Fitting a helical minibinder to an AsnC/Lrp sheet

An exposed beta sheet poses an awkward chemical problem: greasy and aromatic side chains lie beside charged ones, and a binder has to cover the first kind without stranding the second away from water. Here the sheet belongs to a transcription regulator AsnC/Lrp ligand binding domain-containing protein, and a 70-residue minibinder lays two helices across it. All structures and outcomes below are computed, and only experiments could confirm them.

Target sequence: MVVKAYVLVQAQLGMARSVAKAVTKIKGVKMVHAVTGVYDVIAYLELSDMTSLSELVIKKIQSAKGVERTHTAIVV

Starting binder: SNEEKEEALELLQPLIEFMQEYREKGATEEEKELLRDIYAAVNQVAENVDDPDVERKKREAKEEFEKVMS

Folding the sequences together gives this model.
């Protein structure tokens, strides 16, 4: 079973690129792109289970230097 | 490039699935707002990809998005 999700990230001013670089290193992150608008980074994730998504990967993204807010949309 | 095409398709296909599911189940106003932001971001990634398969998926995504937001 594969869990798919988007994570939208708001970054501190000037930090979108460094946040994208940090997030791409996290296991389960398939793609990361800097974007413009309300959010600064979009990440697409594929993981083996929901525990991996909510406990490890989301917390690691939220803990990355320069991350202010995240919103997660799970693709069922 | 082939890499850009595959990235765009890998972002667009799950987005279409996401929109179809939430249209069927009913999206909350918060979920609609988040979906709008995801749609905008995915289109930014896909906008520079000149490929007929990507264009077809972008049209499909637009149709699903309009249905969810109507």
């Amino acid at each position: 079973m594969v869990v798919k999700a988007y994570v939208l990230v708001q970054a501190q001013l000037g930090m979108a690129r460094s946040v994208a670089k940090a997030v791409t290193k996290i296991k389960g992150v398939k793609m990361v792109h800097a974007v413009t608008g309300v959010y600064d980074v979009i990440a697409y994730l594929e993981l083996s289970d929901m525990t991996s998504l909510s406990e490890l990967v989301i917390k690691k993204i939220q803990s990355a230097k320069g991350v202010e807010r995240t919103h997660t949309a799970i693709v069922v | 490039s082939n890499e850009e095409k595959e990235e765009a398709l890998e972002l667009l296909q799950p987005l279409i699935e996401f929109m179809q599911e939430y249209r069927e189940k009913g999206a909350t106003e918060e979920e609609k707002e988040l979906l709008r932001d995801i749609y905008a971001a995915v289109n930014q990634v896909a906008e520079n990809v000149d490929d007929p398969d990507v264009e077809r998926k972008k049209r499909e995504a637009k149709e699903e998005f309009e249905k969810v937001m109507s």

Each round mutates the reference, meaning the best binder so far.

Round 1 combines I38V and A41W in helix 2, where I38 rests on target Y6 and L8, and A41 on target V35 and I42. The pair is predicted to be very harmful. No reliable binding pose emerges, perhaps because tryptophan cannot fit where alanine sat, though the shorter valine may contribute.

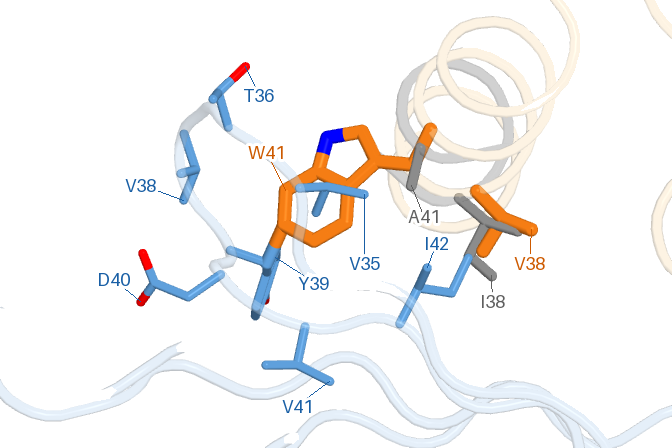
A41W and I38V near target V35, Y39 and I42, with old side chains gray, new ones orange and target residues blue. Throughout, dashed lines are the polar contacts of just the one model drawn; the text goes by what most predictions agree on, which may be fewer bonds.

Round 2 tries E7L at a helix 1 glutamate that lies against target M31. This is predicted to be harmful. Leucine keeps M31 and adds target H33, but binder A41 loses target V35, hinting at a shift in seating.

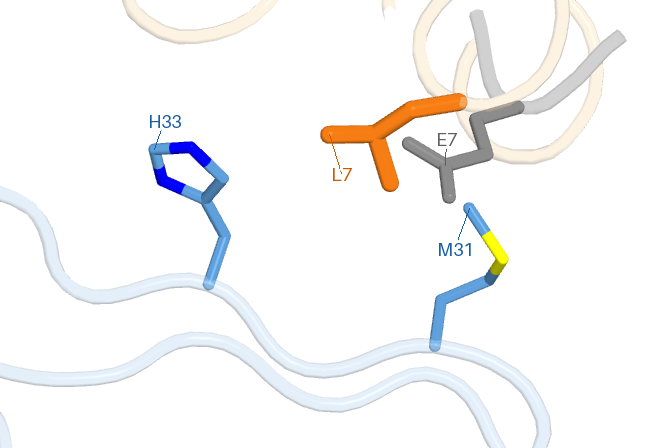
E7L beside target M31 and H33.

In round 3, E21L replaces a helix 1 glutamate touching target V76. The swap is predicted to be harmless, and the reference stays. Leucine only grazes V76, so that contact probably matters little.

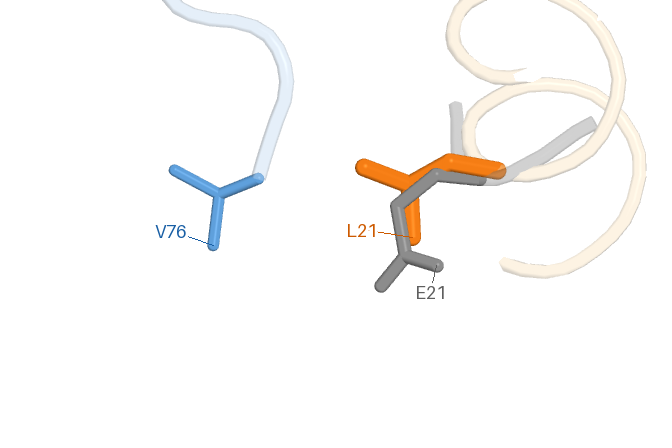
E21L beside target V76.

Round 4 pairs P14G with E47A. The helix 1 proline sits on target Y44, while E47 in helix 2 has no lasting partner. Together they are predicted to be helpful and become the reference. Glycine just brushes target Y6 and V75, but binder E10 gains a salt bridge to target K30 and contact with Y44. Removing proline may let the helix settle, although neither mutation is tested alone.

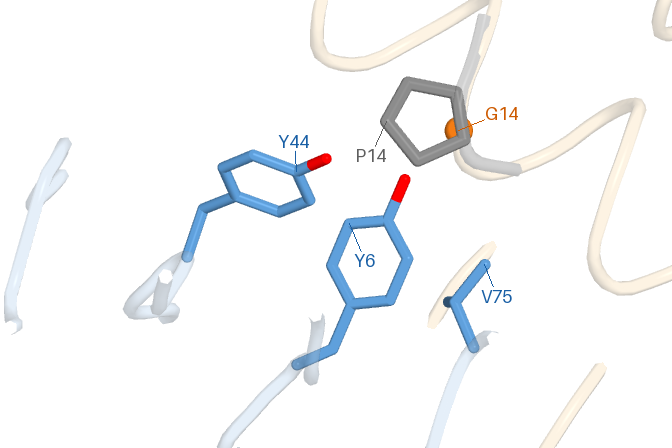
P14G among target Y6, Y44 and V75.

Round 5 makes V45I in helix 2, where valine meets target H33. One extra carbon is predicted to be very harmful. Isoleucine keeps H33 and adds target V35, so the contacts do not explain the loss.

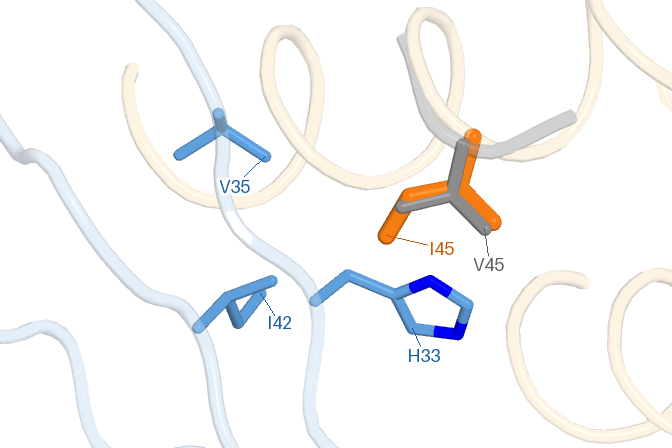
V45I with target H33, V35 and I42.

Round 6 brings E10N and A41V. E10 pairs with target K30 and touches M31 and Y44, close to the target's like-charged E46; A41 faces target V35 and I42. The combination is predicted to be severely harmful, leaving no dependable pose. Losing the salt bridge or crowding the alanine's place could each be responsible.

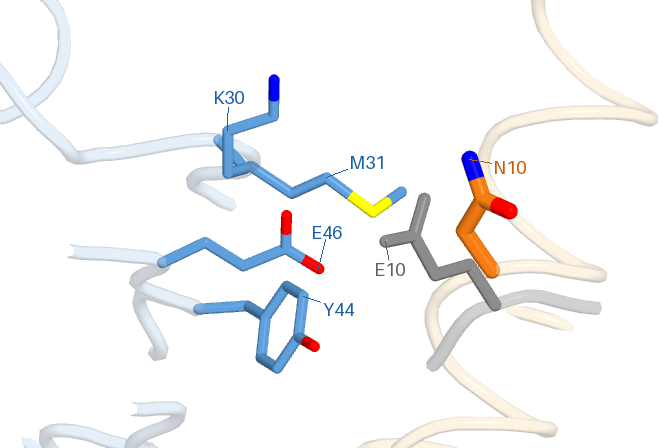
E10N with target K30, M31, Y44 and E46.

Round 7 introduces L11Y, L34Y and I38F. In helix 1, L11 touches target M31 and Y44 and has a backbone hydrogen bond to Y6. In helix 2, L34 meets target A73, and I38 covers target Y6 and L8. The trio is predicted to be very harmful. The binder finds no convincing placement, plausibly because three rings overfill the interface.

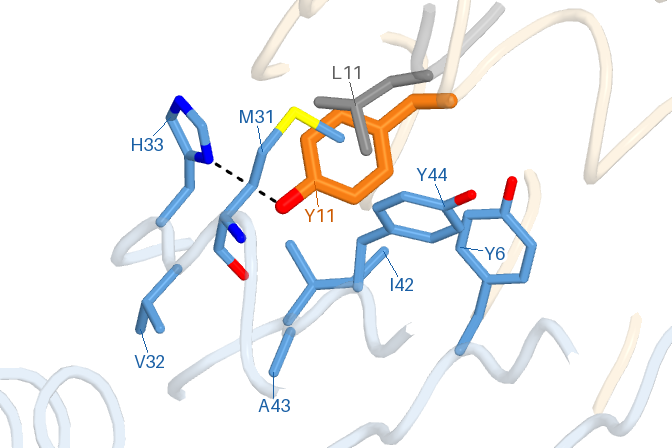
L11Y near target Y6, M31, H33 and Y44.

Round 8 tests L15F in helix 1, where leucine contributes only a backbone hydrogen bond to target Y6. Predicted to be helpful, it joins the reference. Phenylalanine keeps the bond and also leans on Y6, while binder E7 reaches target H33 and binder F18 reaches target K4 and A5. The added packing apparently outweighs binder E10 losing target K30 and Y44.

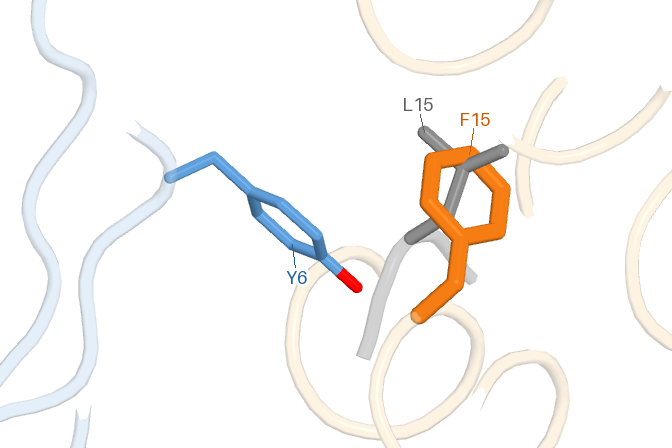
L15F beside target Y6.

In round 9, E21Q and A41I alter residues that now touch target V75 and I42, respectively. The result is predicted to be highly harmful, with no trustworthy pose. Every larger residue tried at binder position 41 has gone this way, suggesting a tight space, though each came with another mutation.

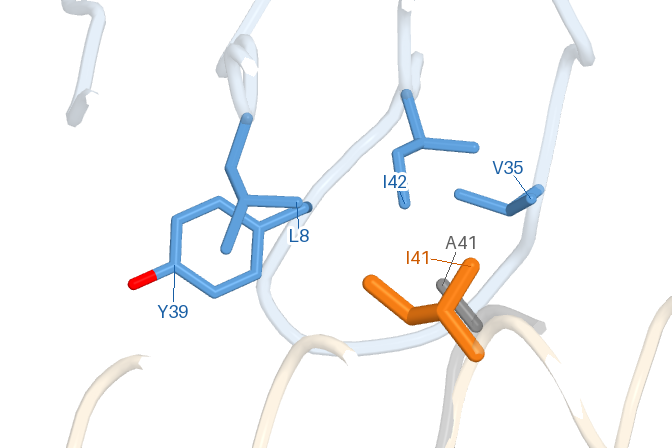
A41I among target L8, V35, Y39 and I42.

Round 10 makes E17F at the helix 1 glutamate that forms a salt bridge with target K4. This is predicted to be harmful. The ring finds no steady partner, so a charge pair seems to be given up for nothing.

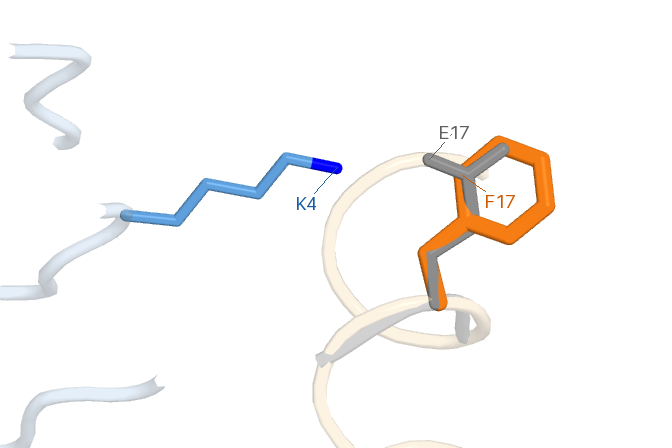
E17F beside target K4.

Round 11 combines L11R and L34K. L11 lies on target M31, and L34 on target L8, H71, T72 and A73. The two charges are predicted to be very harmful. No clear pose remains, possibly because burying long cationic side chains on these patches is costly.

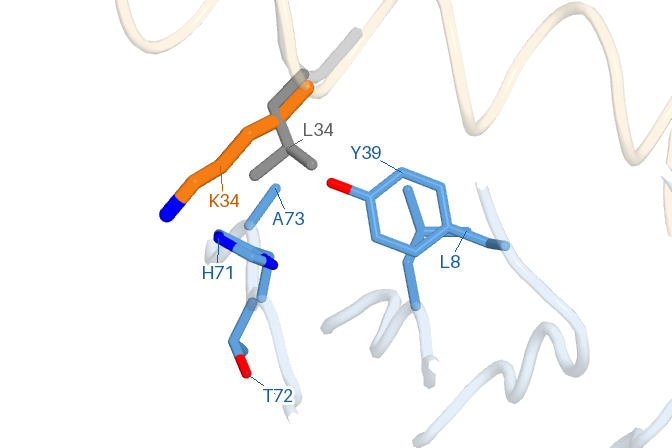
L34K, overlaid on the earlier design's pose, near target L8, Y39, H71 and A73.

Round 12 tries V42W at a helix 2 valine that skims target Y6 and I42. Tryptophan is predicted to be strongly harmful. It makes no lasting contact, and binder E7 and F18 lose target M31 and I74, respectively. The bulky ring may disturb how the helices sit.

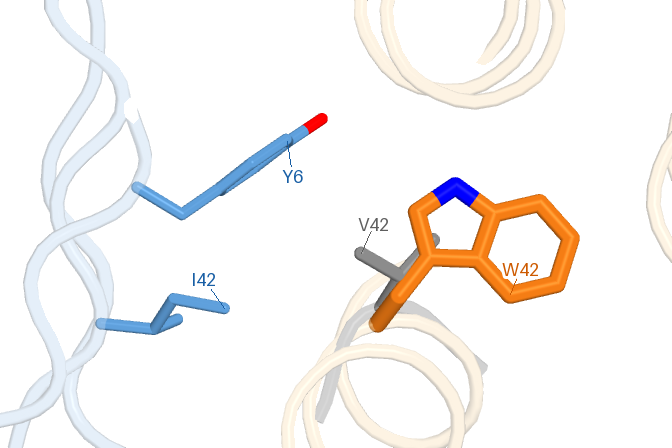
Binder V42W near target Y6 and I42.

Round 13 pairs F18L with V45I. F18 in helix 1 spreads over target K4 to Y6 and A73 to V75, while V45 touches target H33. The pair is predicted to be helpful and becomes the reference. Leucine retains target Y6, A73 and V75, and isoleucine adds V35. Binder E10 regains its bridge to target K30, though a few contacts go, including binder F15's packing against target Y6. V45I alone was unfavorable in round 5, so its effect may depend on its neighbors, or F18L may compensate for it.

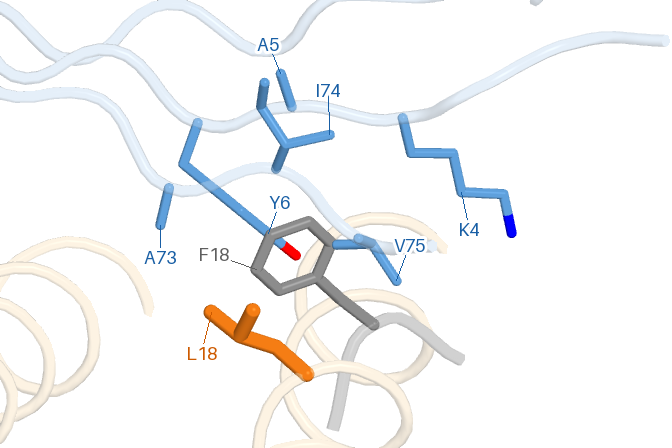
F18L with target K4, Y6, A73 and V75.

Round 14 makes E21G, D37S and V42I. E21 touches target V76 and hydrogen bonds to its backbone; in helix 2, D37 meets target Y39 and V42 now meets target Y6. These are predicted to be helpful, and all three enter the reference. Glycine nearly lets go of V76, serine and isoleucine keep their partners, and binder L34 picks up target L8. A snugger hydrophobic fit is plausible, but no single mutation can take the credit.

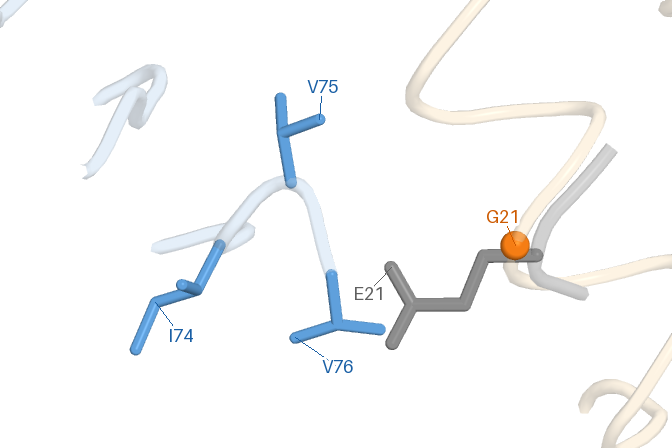
E21G near target I74, V75 and V76.

In round 15, L18S replaces the leucine resting on target Y6, A73 and V75. The change is predicted to be very harmful. Serine makes only glancing contact with target I74 and V75, and is probably too small and polar to cover this patch.

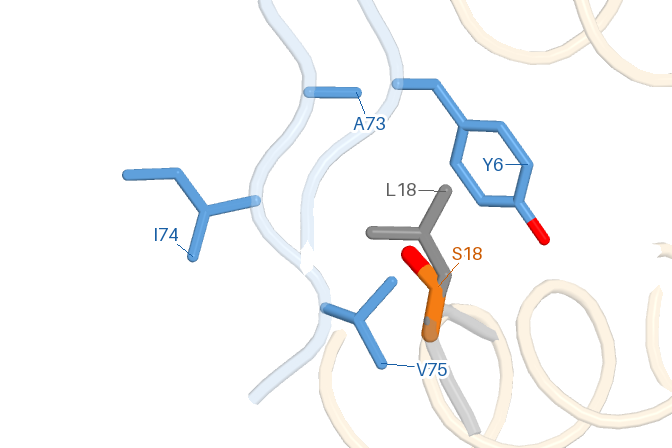
L18S with target Y6, A73, I74 and V75.

Round 16 tests S37Y, where serine touches target Y39. Tyrosine is predicted to be harmless but no improvement, so serine stays. The ring keeps Y39 and adds target V38, suggesting spare room beside this loop.

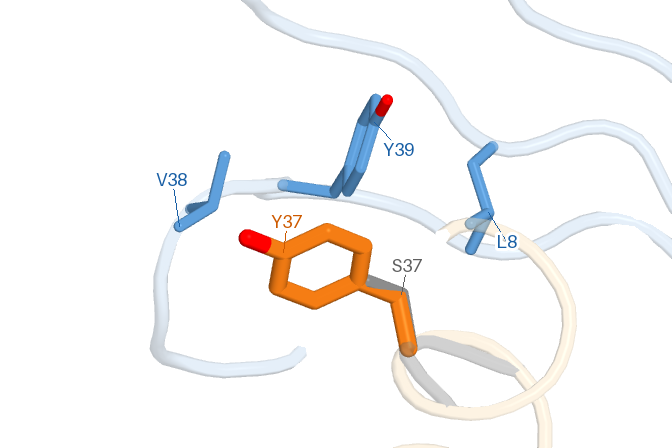
S37Y near target L8, V38 and Y39.

Round 17 combines L34E and Q44E. L34 contacts target L8, H71 and A73, while Q44 in helix 2 touches target V35 and hydrogen bonds to the backbone and side chain of T36. The pair is predicted to be neutral, leaving the reference unchanged. E44 preserves those bonds, and E34 keeps target H71 while hydrogen bonding to target Y39, which may offset its lost hydrophobic contacts.

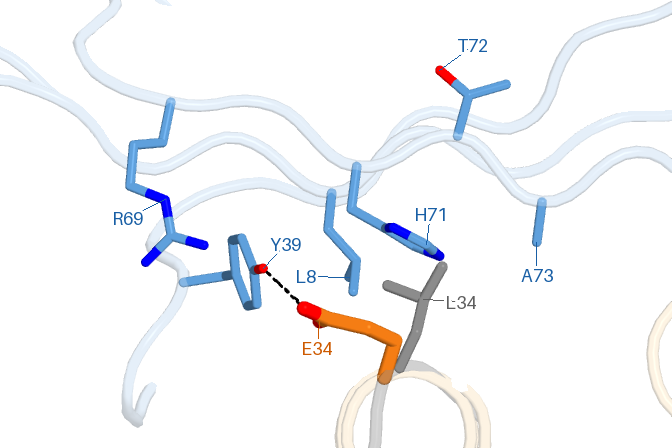
L34E among target L8, Y39, H71 and A73.

The best design overall comes from round 14 and carries P14G, L15F, F18L, E21G, D37S, V42I, V45I and E47A. It is predicted to be far better than the start, with a confidently modelled interface.

Final binder: SNEEKEEALELLQGFIELMQGYREKGATEEEKELLRSIYAAINQIAANVDDPDVERKKREAKEEFEKVMS

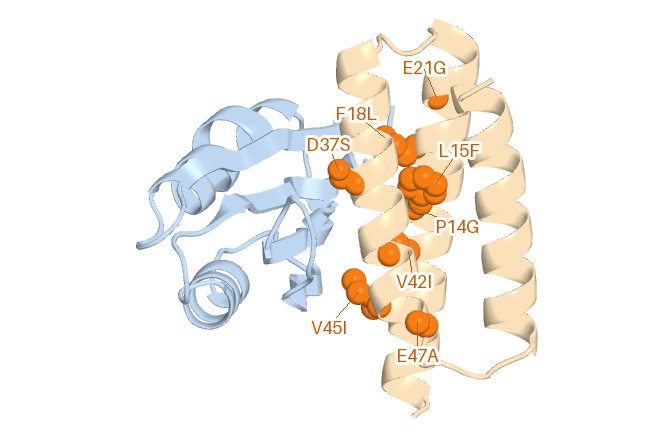
The final complex, with the target pale blue, the binder pale orange and side chains that differ from the start as orange spheres.

For this target, the predictions favor a hydrophobic center of mostly medium-sized side chains: binder L11 on target M31 and Y44, L18 on target Y6, A73 and V75, I38 on target Y6 and L8, and binder I42 also on Y6. Phenylalanine is preferred to leucine at binder position 15, and position 41 appears to need something as small as alanine. Isoleucine at 45, against target H33 and V35, is favored only in combination.

Around that center, the predictions favor binder glutamates at 17 and probably 10, facing target K4 and K30, glutamate over leucine at 7, and a hydrogen bonding side chain at 44 for target T36. Binder positions 21 and 37 tolerate variety, and 34 accepts glutamate, at least alongside Q44E. They disfavor serine at 18, tryptophan at 42, losing the charge at 17, and loading several rings or positive charges onto the central face at once.